Interviewer: The target is a zinc ribbon domain-containing protein from Micromonospora.

Target sequence: MLRTLLWCGPCDLPMHPNPSRGQRTYKCGQGCRRGALPAEAVEAVTWTAAERRATLAAIRPPYRKSVLEQLLARVVVNSEAPDDLRFIWRT

Starting minibinder: MLEAEATLYDKNDRELFSRELEIDFKNKIFFDILEEGDVEVLFAIRRKGDKFTGRIIEVSDDGIAYAEVEIYDGDRTYYIRVQ

Structure prediction before any mutation:
Amino acid sequence: MLRTLLWCGPCDLPMHPNPSRGQRTYKCGQGCRRGALPAEAVEAVTWTAAERRATLAAIRPPYRKSVLEQLLARVVVNSEAPDDLRFIWRT
Amino acid sequence: MLEAEATLYDKNDRELFSRELEIDFKNKIFFDILEEGDVEVLFAIRRKGDKFTGRIIEVSDDGIAYAEVEIYDGDRTYYIRVQ
């Protein structure tokens, strides 16, 4: 969902999907952070922020990435906490 | 809430279907999905004052071209092309 949007703040680098033990995570490509971020948690925080930014009717999960790409330039990760995010809005 | 009617067209200007919508512009931009059967269109409508603009974001089929949306606001009707 956040592929191409999620960025590591301290390193100024993209974060990538990283499946681990059947769980979806995101991690920085340079390993600047030791732990991977839980994908569902980061995605939920991001979607909640989008719901405050735009009126979202019943948008099904497959379409959510496209909505976020219209609203966001980046989601910047500040720490290992999945809710410690900075949103850079296109509008 | 504003009432609206959206009509979806293909690349040959043929009507695919129409839908009644209720649109809430509390945040100035509204996202929804027009769907009937296997036809699905993700779209957005933005309100800036008395102006409305619309954009199709995703389509289920390359033959889908645009929607025409009539938005009713009291005694005023706004007509926009969403593509």
């Amino acid at each position: 969902m956040l592929r191409t949007l999620l960025w590591c703040g301290p390193c100024d680098l993209p974060m990538h999907p990283n499946p681990s033990r059947g769980q979806r995570t995101y991690k920085c490509g340079q390993g600047c952070r030791r732990g991977a971020l839980p994908a569902e948690a980061v995605e939920a925080v991001t979607w909640t922020a989008a719901e405050r930014r735009a009126t979202l009717a019943a948008i099904r999960p497959p379409y959510r990435k496209s909505v976020l790409e219209q609203l966001l330039a980046r989601v910047v990760v500040n720490s290992e906490a999945p809710d410690d995010l900075r949103f850079i809005w296109r509008t | 809430m504003l009432e609206a009617e959206a009509t979806l067209y293909d690349k040959n200007d043929r009507e695919l279907f129409s839908r009644e919508l209720e649109i809430d512009f509390k945040n100035k931009i509204f996202f929804d999905i027009l769907e009937e059967g296997d036809v699905e269109v993700l779209f957005a409508i933005r309100r800036k004052g008395d102006k409305f603009t619309g954009r199709i974001i995703e389509v289920s089929d390359d033959g889908i071209a645009y929607a025409e949306v009539e938005i009713y606001d009291g005694d005023r009707t706004y007509y926009i092309r969403v593509q």

All structures and binding outcomes here are computed, not measured.

The first edit is L42→K. The binder's L42 packs against the target's Y63 and V67. What is the expected outcome?

Designer: Probably much weaker binding, so the starting design remains the current lead. No reliable bound arrangement emerges. Lysine likely puts a charge against a hydrophobic patch, where shedding water is costly.

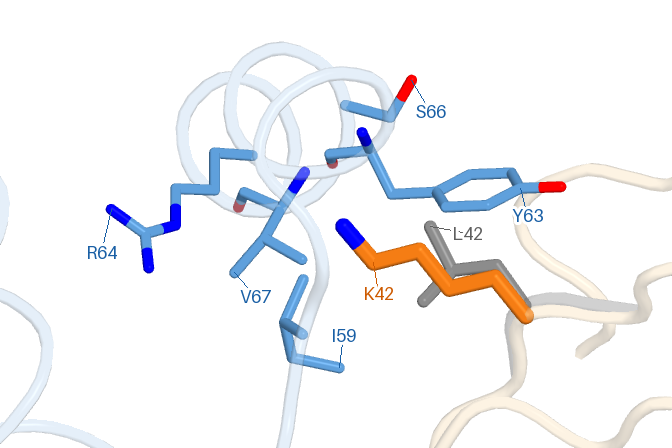
L42→K, overlaid on the earlier pose near Y63 and V67, with the old side chain gray, the new one orange and target residues blue. Throughout, dashed lines are the polar contacts of just the one model drawn; the text follows the consensus of the predictions, so the two can differ.

Interviewer: Next are I29→L and D32→T. I29 contacts the target's A54 and pairs backbones with T55, while D32 only grazes I59. How does predicted affinity change?

Designer: It rises, and both edits enter the current lead. L29 keeps the same contacts, T32 hydrogen-bonds to the target's A57 backbone, and the binder's I33 now reaches R60. The added bond may secure the strand against the target's loop, but neither edit can be credited alone.

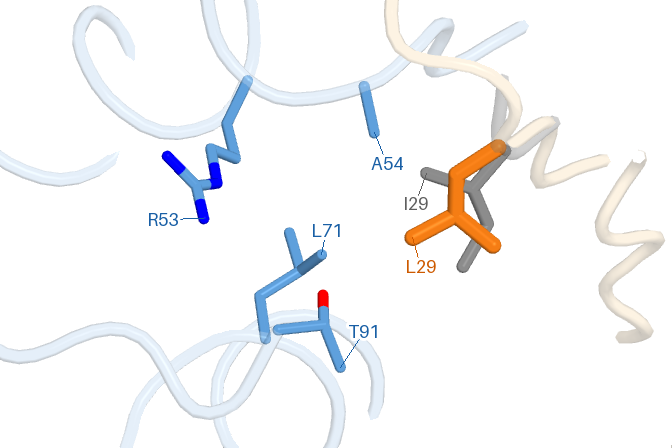
I29→L beside the target's R53, A54, L71 and T91.

Interviewer: Take E35→Q with E58→M. E35 forms a salt bridge with the target's R60, and E58 lies against Y63 and S66, hydrogen-bonding to the serine. Gain or loss?

Designer: A predicted loss. Q35 offers R60 only a neutral hydrogen bond, and M58 keeps the packing without the bond to S66. Either could be costly, despite new contacts from the binder's K26 to the target's R52, R53 and A54.

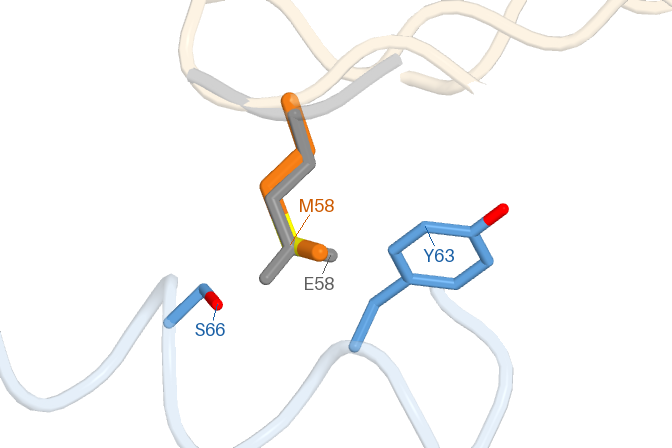
E58→M next to the target's Y63 and S66.

Interviewer: The binder's A67 has no lasting contact with the target. Where does A67→L land relative to the current lead?

Designer: Above it in the predictions, so the edit is kept. L67 makes no stable contact either, and the binder's I33 loses touch with R60. The contacts don't explain the gain, though leucine might fill out the binder's own fold.

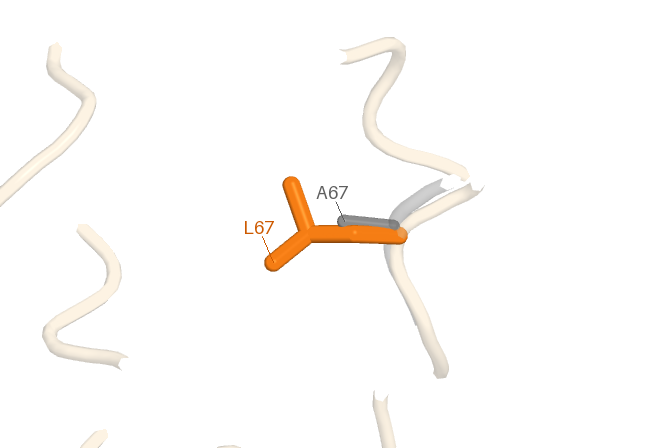
A67→L, with no target residue near enough to draw.

Interviewer: L29 rests on the target's A54 and pairs backbones with T55. Is L29→H good or bad for binding?

Designer: Bad, by prediction. Histidine keeps both interactions and adds packing and a hydrogen bond with the target's T91. Perhaps a polar ring suits the spot beside A54 less than leucine does, whatever the extra bond offers.

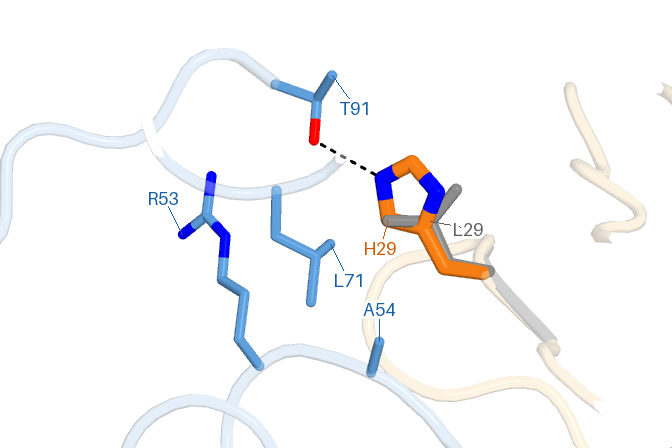
L29→H among the target's R53, A54, L71 and T91.

Interviewer: E35→D and L42→V shorten the residue bridging to the target's R60 and the one covering Y63 and V67. Worth it?

Designer: Not for binding, as little change is expected, and neither is kept. D35 retains the salt bridge, V42 touches only Y63, and the binder's I33 shifts from the target's I59 to A58. Preserving the charge at 35 and hydrophobic character at 42 may be enough.

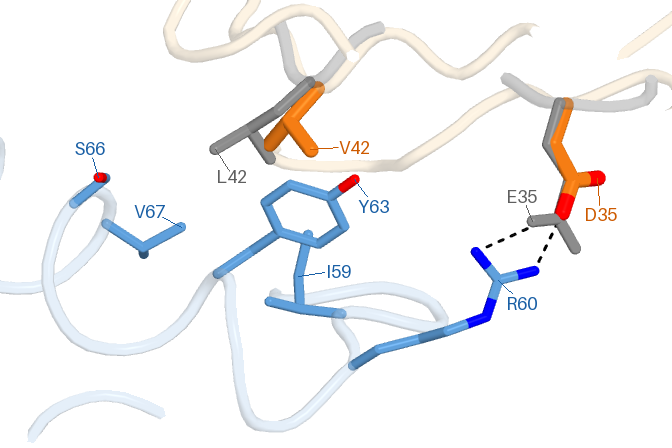
L42→V and E35→D near the target's R60, Y63 and V67.

Interviewer: The binder's K26 just brushes the target's T55. What should we expect from K26→R?

Designer: Probably unchanged binding, so lysine stays. Arginine finds no consistent partner, suggesting that this exchange of positive side chains happens mostly in solvent.

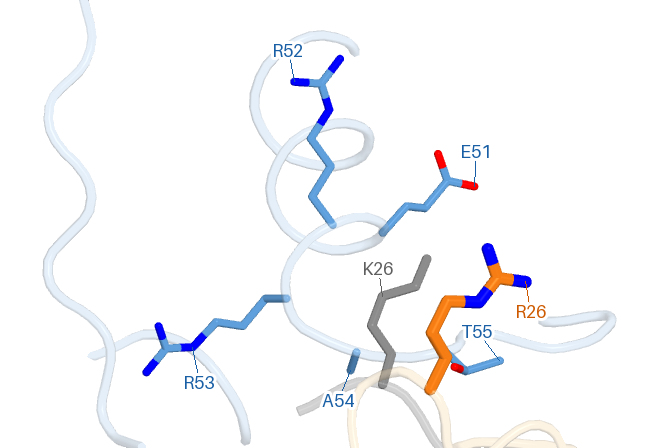
K26→R alongside the target's stretch from E51 to T55.

Interviewer: N27 leans on the target's R53. Describe the change in predicted affinity with N27→D.

Designer: It falls, even though D27 forms a salt bridge with R53. The contacts don't account for that. An exposed ion pair may simply repay too little of the cost of displacing water.

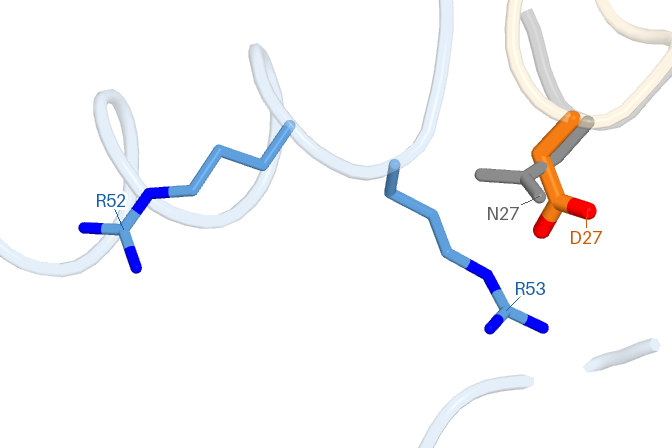
N27→D near the target's R52 and R53.

Interviewer: F30 lies across the target's T55 and A57. Is F30→M a gain or a loss?

Designer: A wash in the predictions, and it isn't adopted. Methionine holds on to T55 but not A57, so an aromatic ring seems dispensable here.

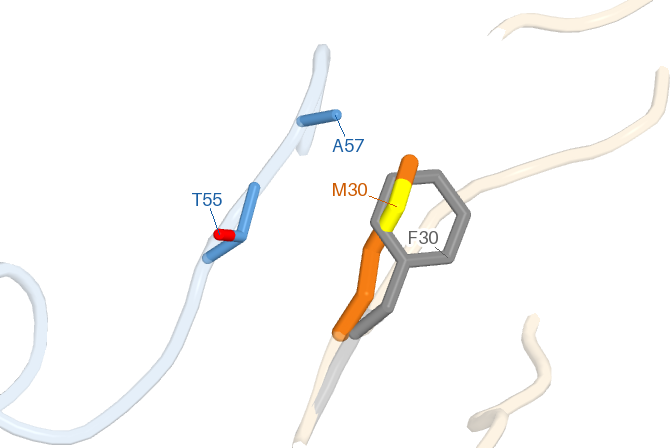
F30→M by the target's T55 and A57.

Interviewer: The binder's I57 sits against the target's Q70. How does I57→N compare with the current lead?

Designer: It is predicted to land below it. Asparagine hydrogen-bonds to Q70 instead of packing on it, and the binder's E58 stops packing against S66. Nonpolar cover on this helix appears more useful than a bond that water could also supply.

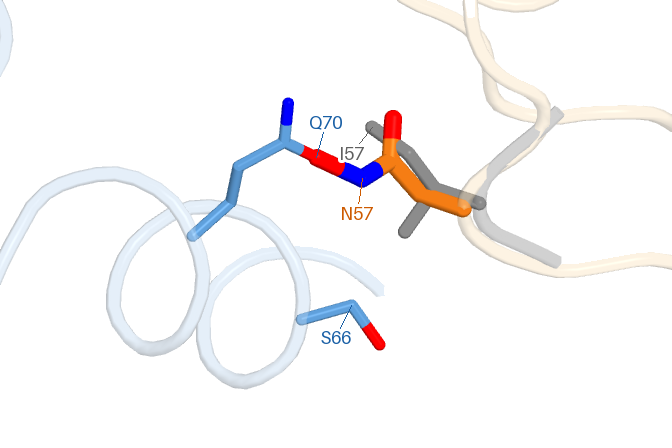
I57→N facing the target's S66 and Q70.

Interviewer: T32 hydrogen-bonds to the backbone of the target's A57. Good or bad for binding: T32→Y?

Designer: The prediction says bad. Tyrosine rests on A58 and the binder's I33 regains R60, but the bond to A57 disappears. Threonine's short reach probably places its hydroxyl at the backbone, which tyrosine's long ring cannot do.

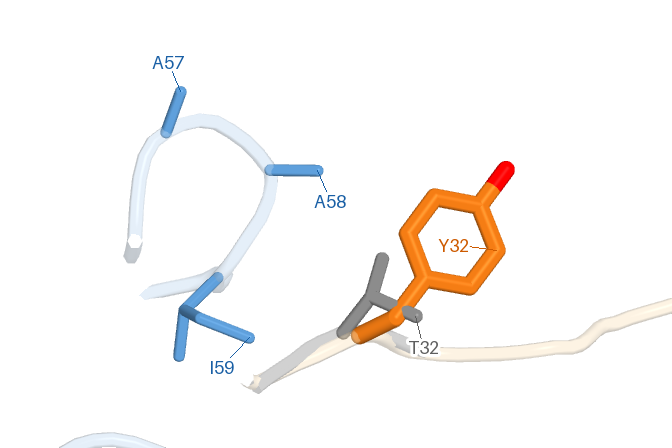
T32→Y beside the target's A57, A58 and I59.

Interviewer: Back at K26, with its slight touch on the target's T55, is K26→S worthwhile?

Designer: No change in binding is expected, and lysine stays. Serine also only skims T55. Together with the arginine variant, this suggests that neither length nor positive charge matters much here.

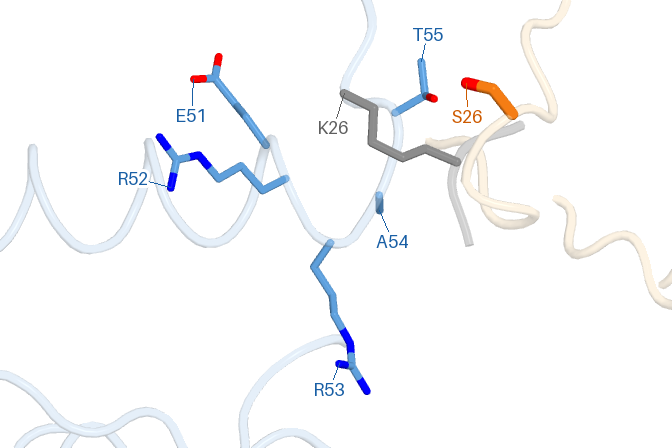
K26→S near the target's R53, A54 and T55.

Interviewer: Now L29→I with F31→Y. L29 meets the target's A54 and the T55 backbone. F31 nestles among A54, L56, V67, Q70 and L71, pairing backbones with T55 and A57. What is the expected outcome?

Designer: Probably greatly diminished binding. Both positions keep their contacts, though the binder's E58 loses its packing on S66. I suspect tyrosine's hydroxyl is poorly accommodated in a largely hydrophobic pocket, but the return to isoleucine could contribute, and this variant doesn't separate them.

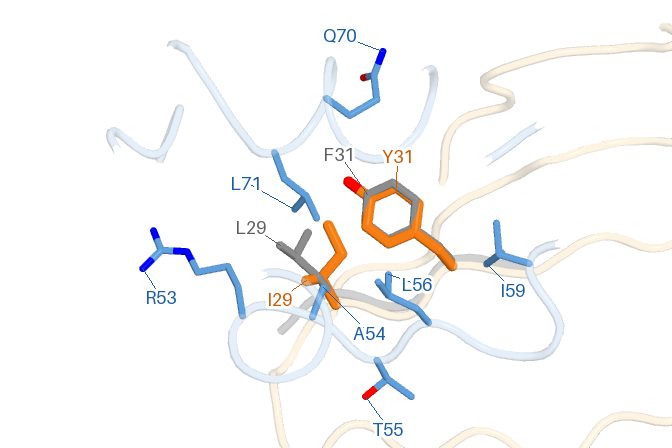
F31→Y and L29→I with the target's A54, L56, Q70 and L71.

Interviewer: D24 makes a hydrogen bond involving backbone with the target's T55. What does D24→E do to predicted affinity?

Designer: It rises, and E24 joins the current lead. The bond to T55 persists and the binder's E58 no longer packs on S66, so the contacts offer no clear reason. The longer side chain may suit the binder's loop better.

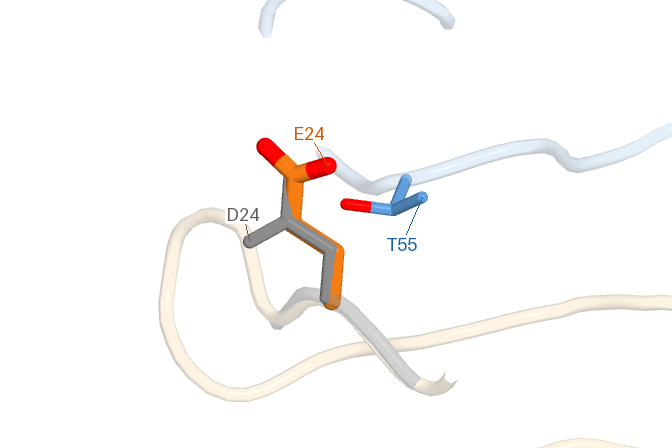
D24→E next to the target's T55.

Interviewer: I33 packs against the target's I59 and Y63. Is I33→V a gain or a loss?

Designer: Seemingly neither, going by the prediction, so isoleucine remains. Valine reaches both residues, which suggests the extra carbon adds little.

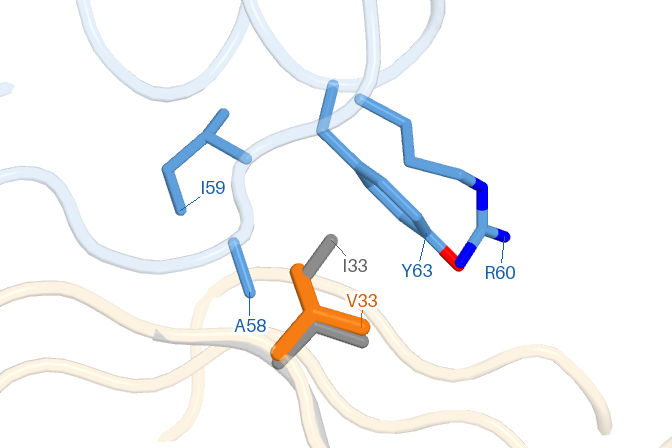
I33→V near the target's I59 and Y63.

Interviewer: The binder's F25 makes only glancing contact with the target's T55. Where does F25→Y land?

Designer: Below the current lead in predicted binding. Tyrosine has no sustained target contact. Losing so faint a touch explains little, and the hydroxyl may instead unsettle the binder's own packing.

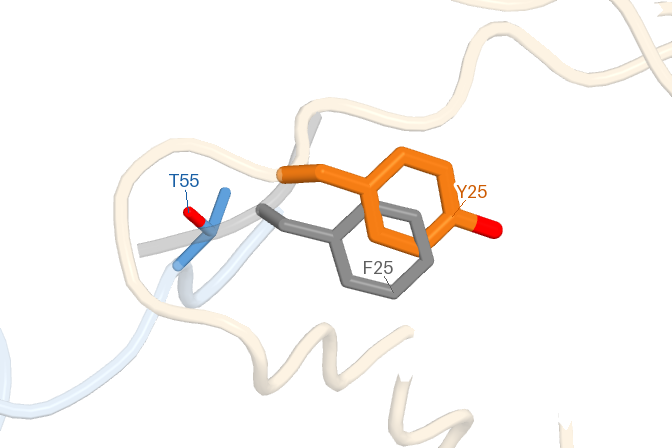
F25→Y close to the target's T55.

Interviewer: Consider I33→V with F52→Y. I33 contacts the target's I59 and Y63, while the binder's F52 has no regular partner on the target. Good or bad?

Designer: Neither, as predicted binding is about level, and the current lead stands. V33 touches only Y63 this time, and Y52 stays off the interface. Both edits appear tolerated.

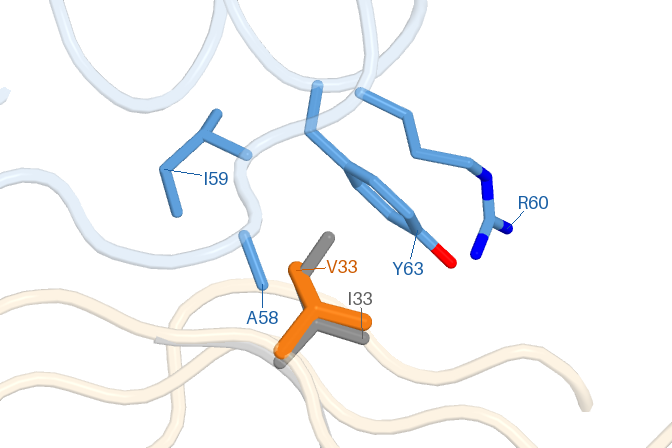
I33→V with the target's A58, I59, R60 and Y63.

Interviewer: Which design comes out best overall?

Designer: The one carrying D24→E, I29→L, D32→T and A67→L, which is predicted to bind far better than the start, with a confidently modelled interface.

Final sequence: MLEAEATLYDKNDRELFSRELEIEFKNKLFFTILEEGDVEVLFAIRRKGDKFTGRIIEVSDDGIAYLEVEIYDGDRTYYIRVQ

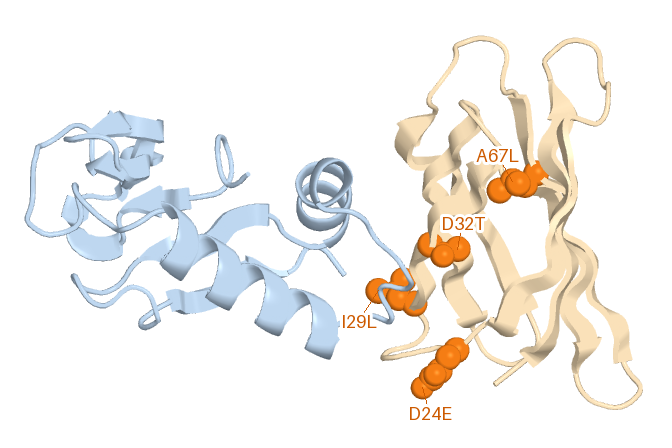
The final complex, with the target pale blue, the binder pale orange and side chains that differ from the start as orange spheres.

Interviewer: What does this target want from a binder?

Designer: The predictions favor a strand that pairs with the target's loop at T55 and A57, using the backbone of binder positions 29 and 31. On that strand they favor leucine at 29, phenylalanine at 31 reaching toward the target's L56, V67 and L71, and threonine at 32 bonding to the A57 backbone.

Along the target's helix from Y63 to Q70, they favor aliphatic side chains at binder positions 33, 42 and 57. The best design also offers acids at 35 and 40 to the target's R60, and at 58 to S66, though their individual worth is untested. Glutamate at 24 and leucine at 67 help for less evident reasons, while 26 and 30 allow some freedom.

The predictions disfavor lysine at 42, histidine at 29, asparagine at 57, aspartate at 27, and tyrosine at 25, 32 and possibly 31. An added hydrogen bond or salt bridge is no assurance of better predicted binding, especially when it replaces a nonpolar side chain.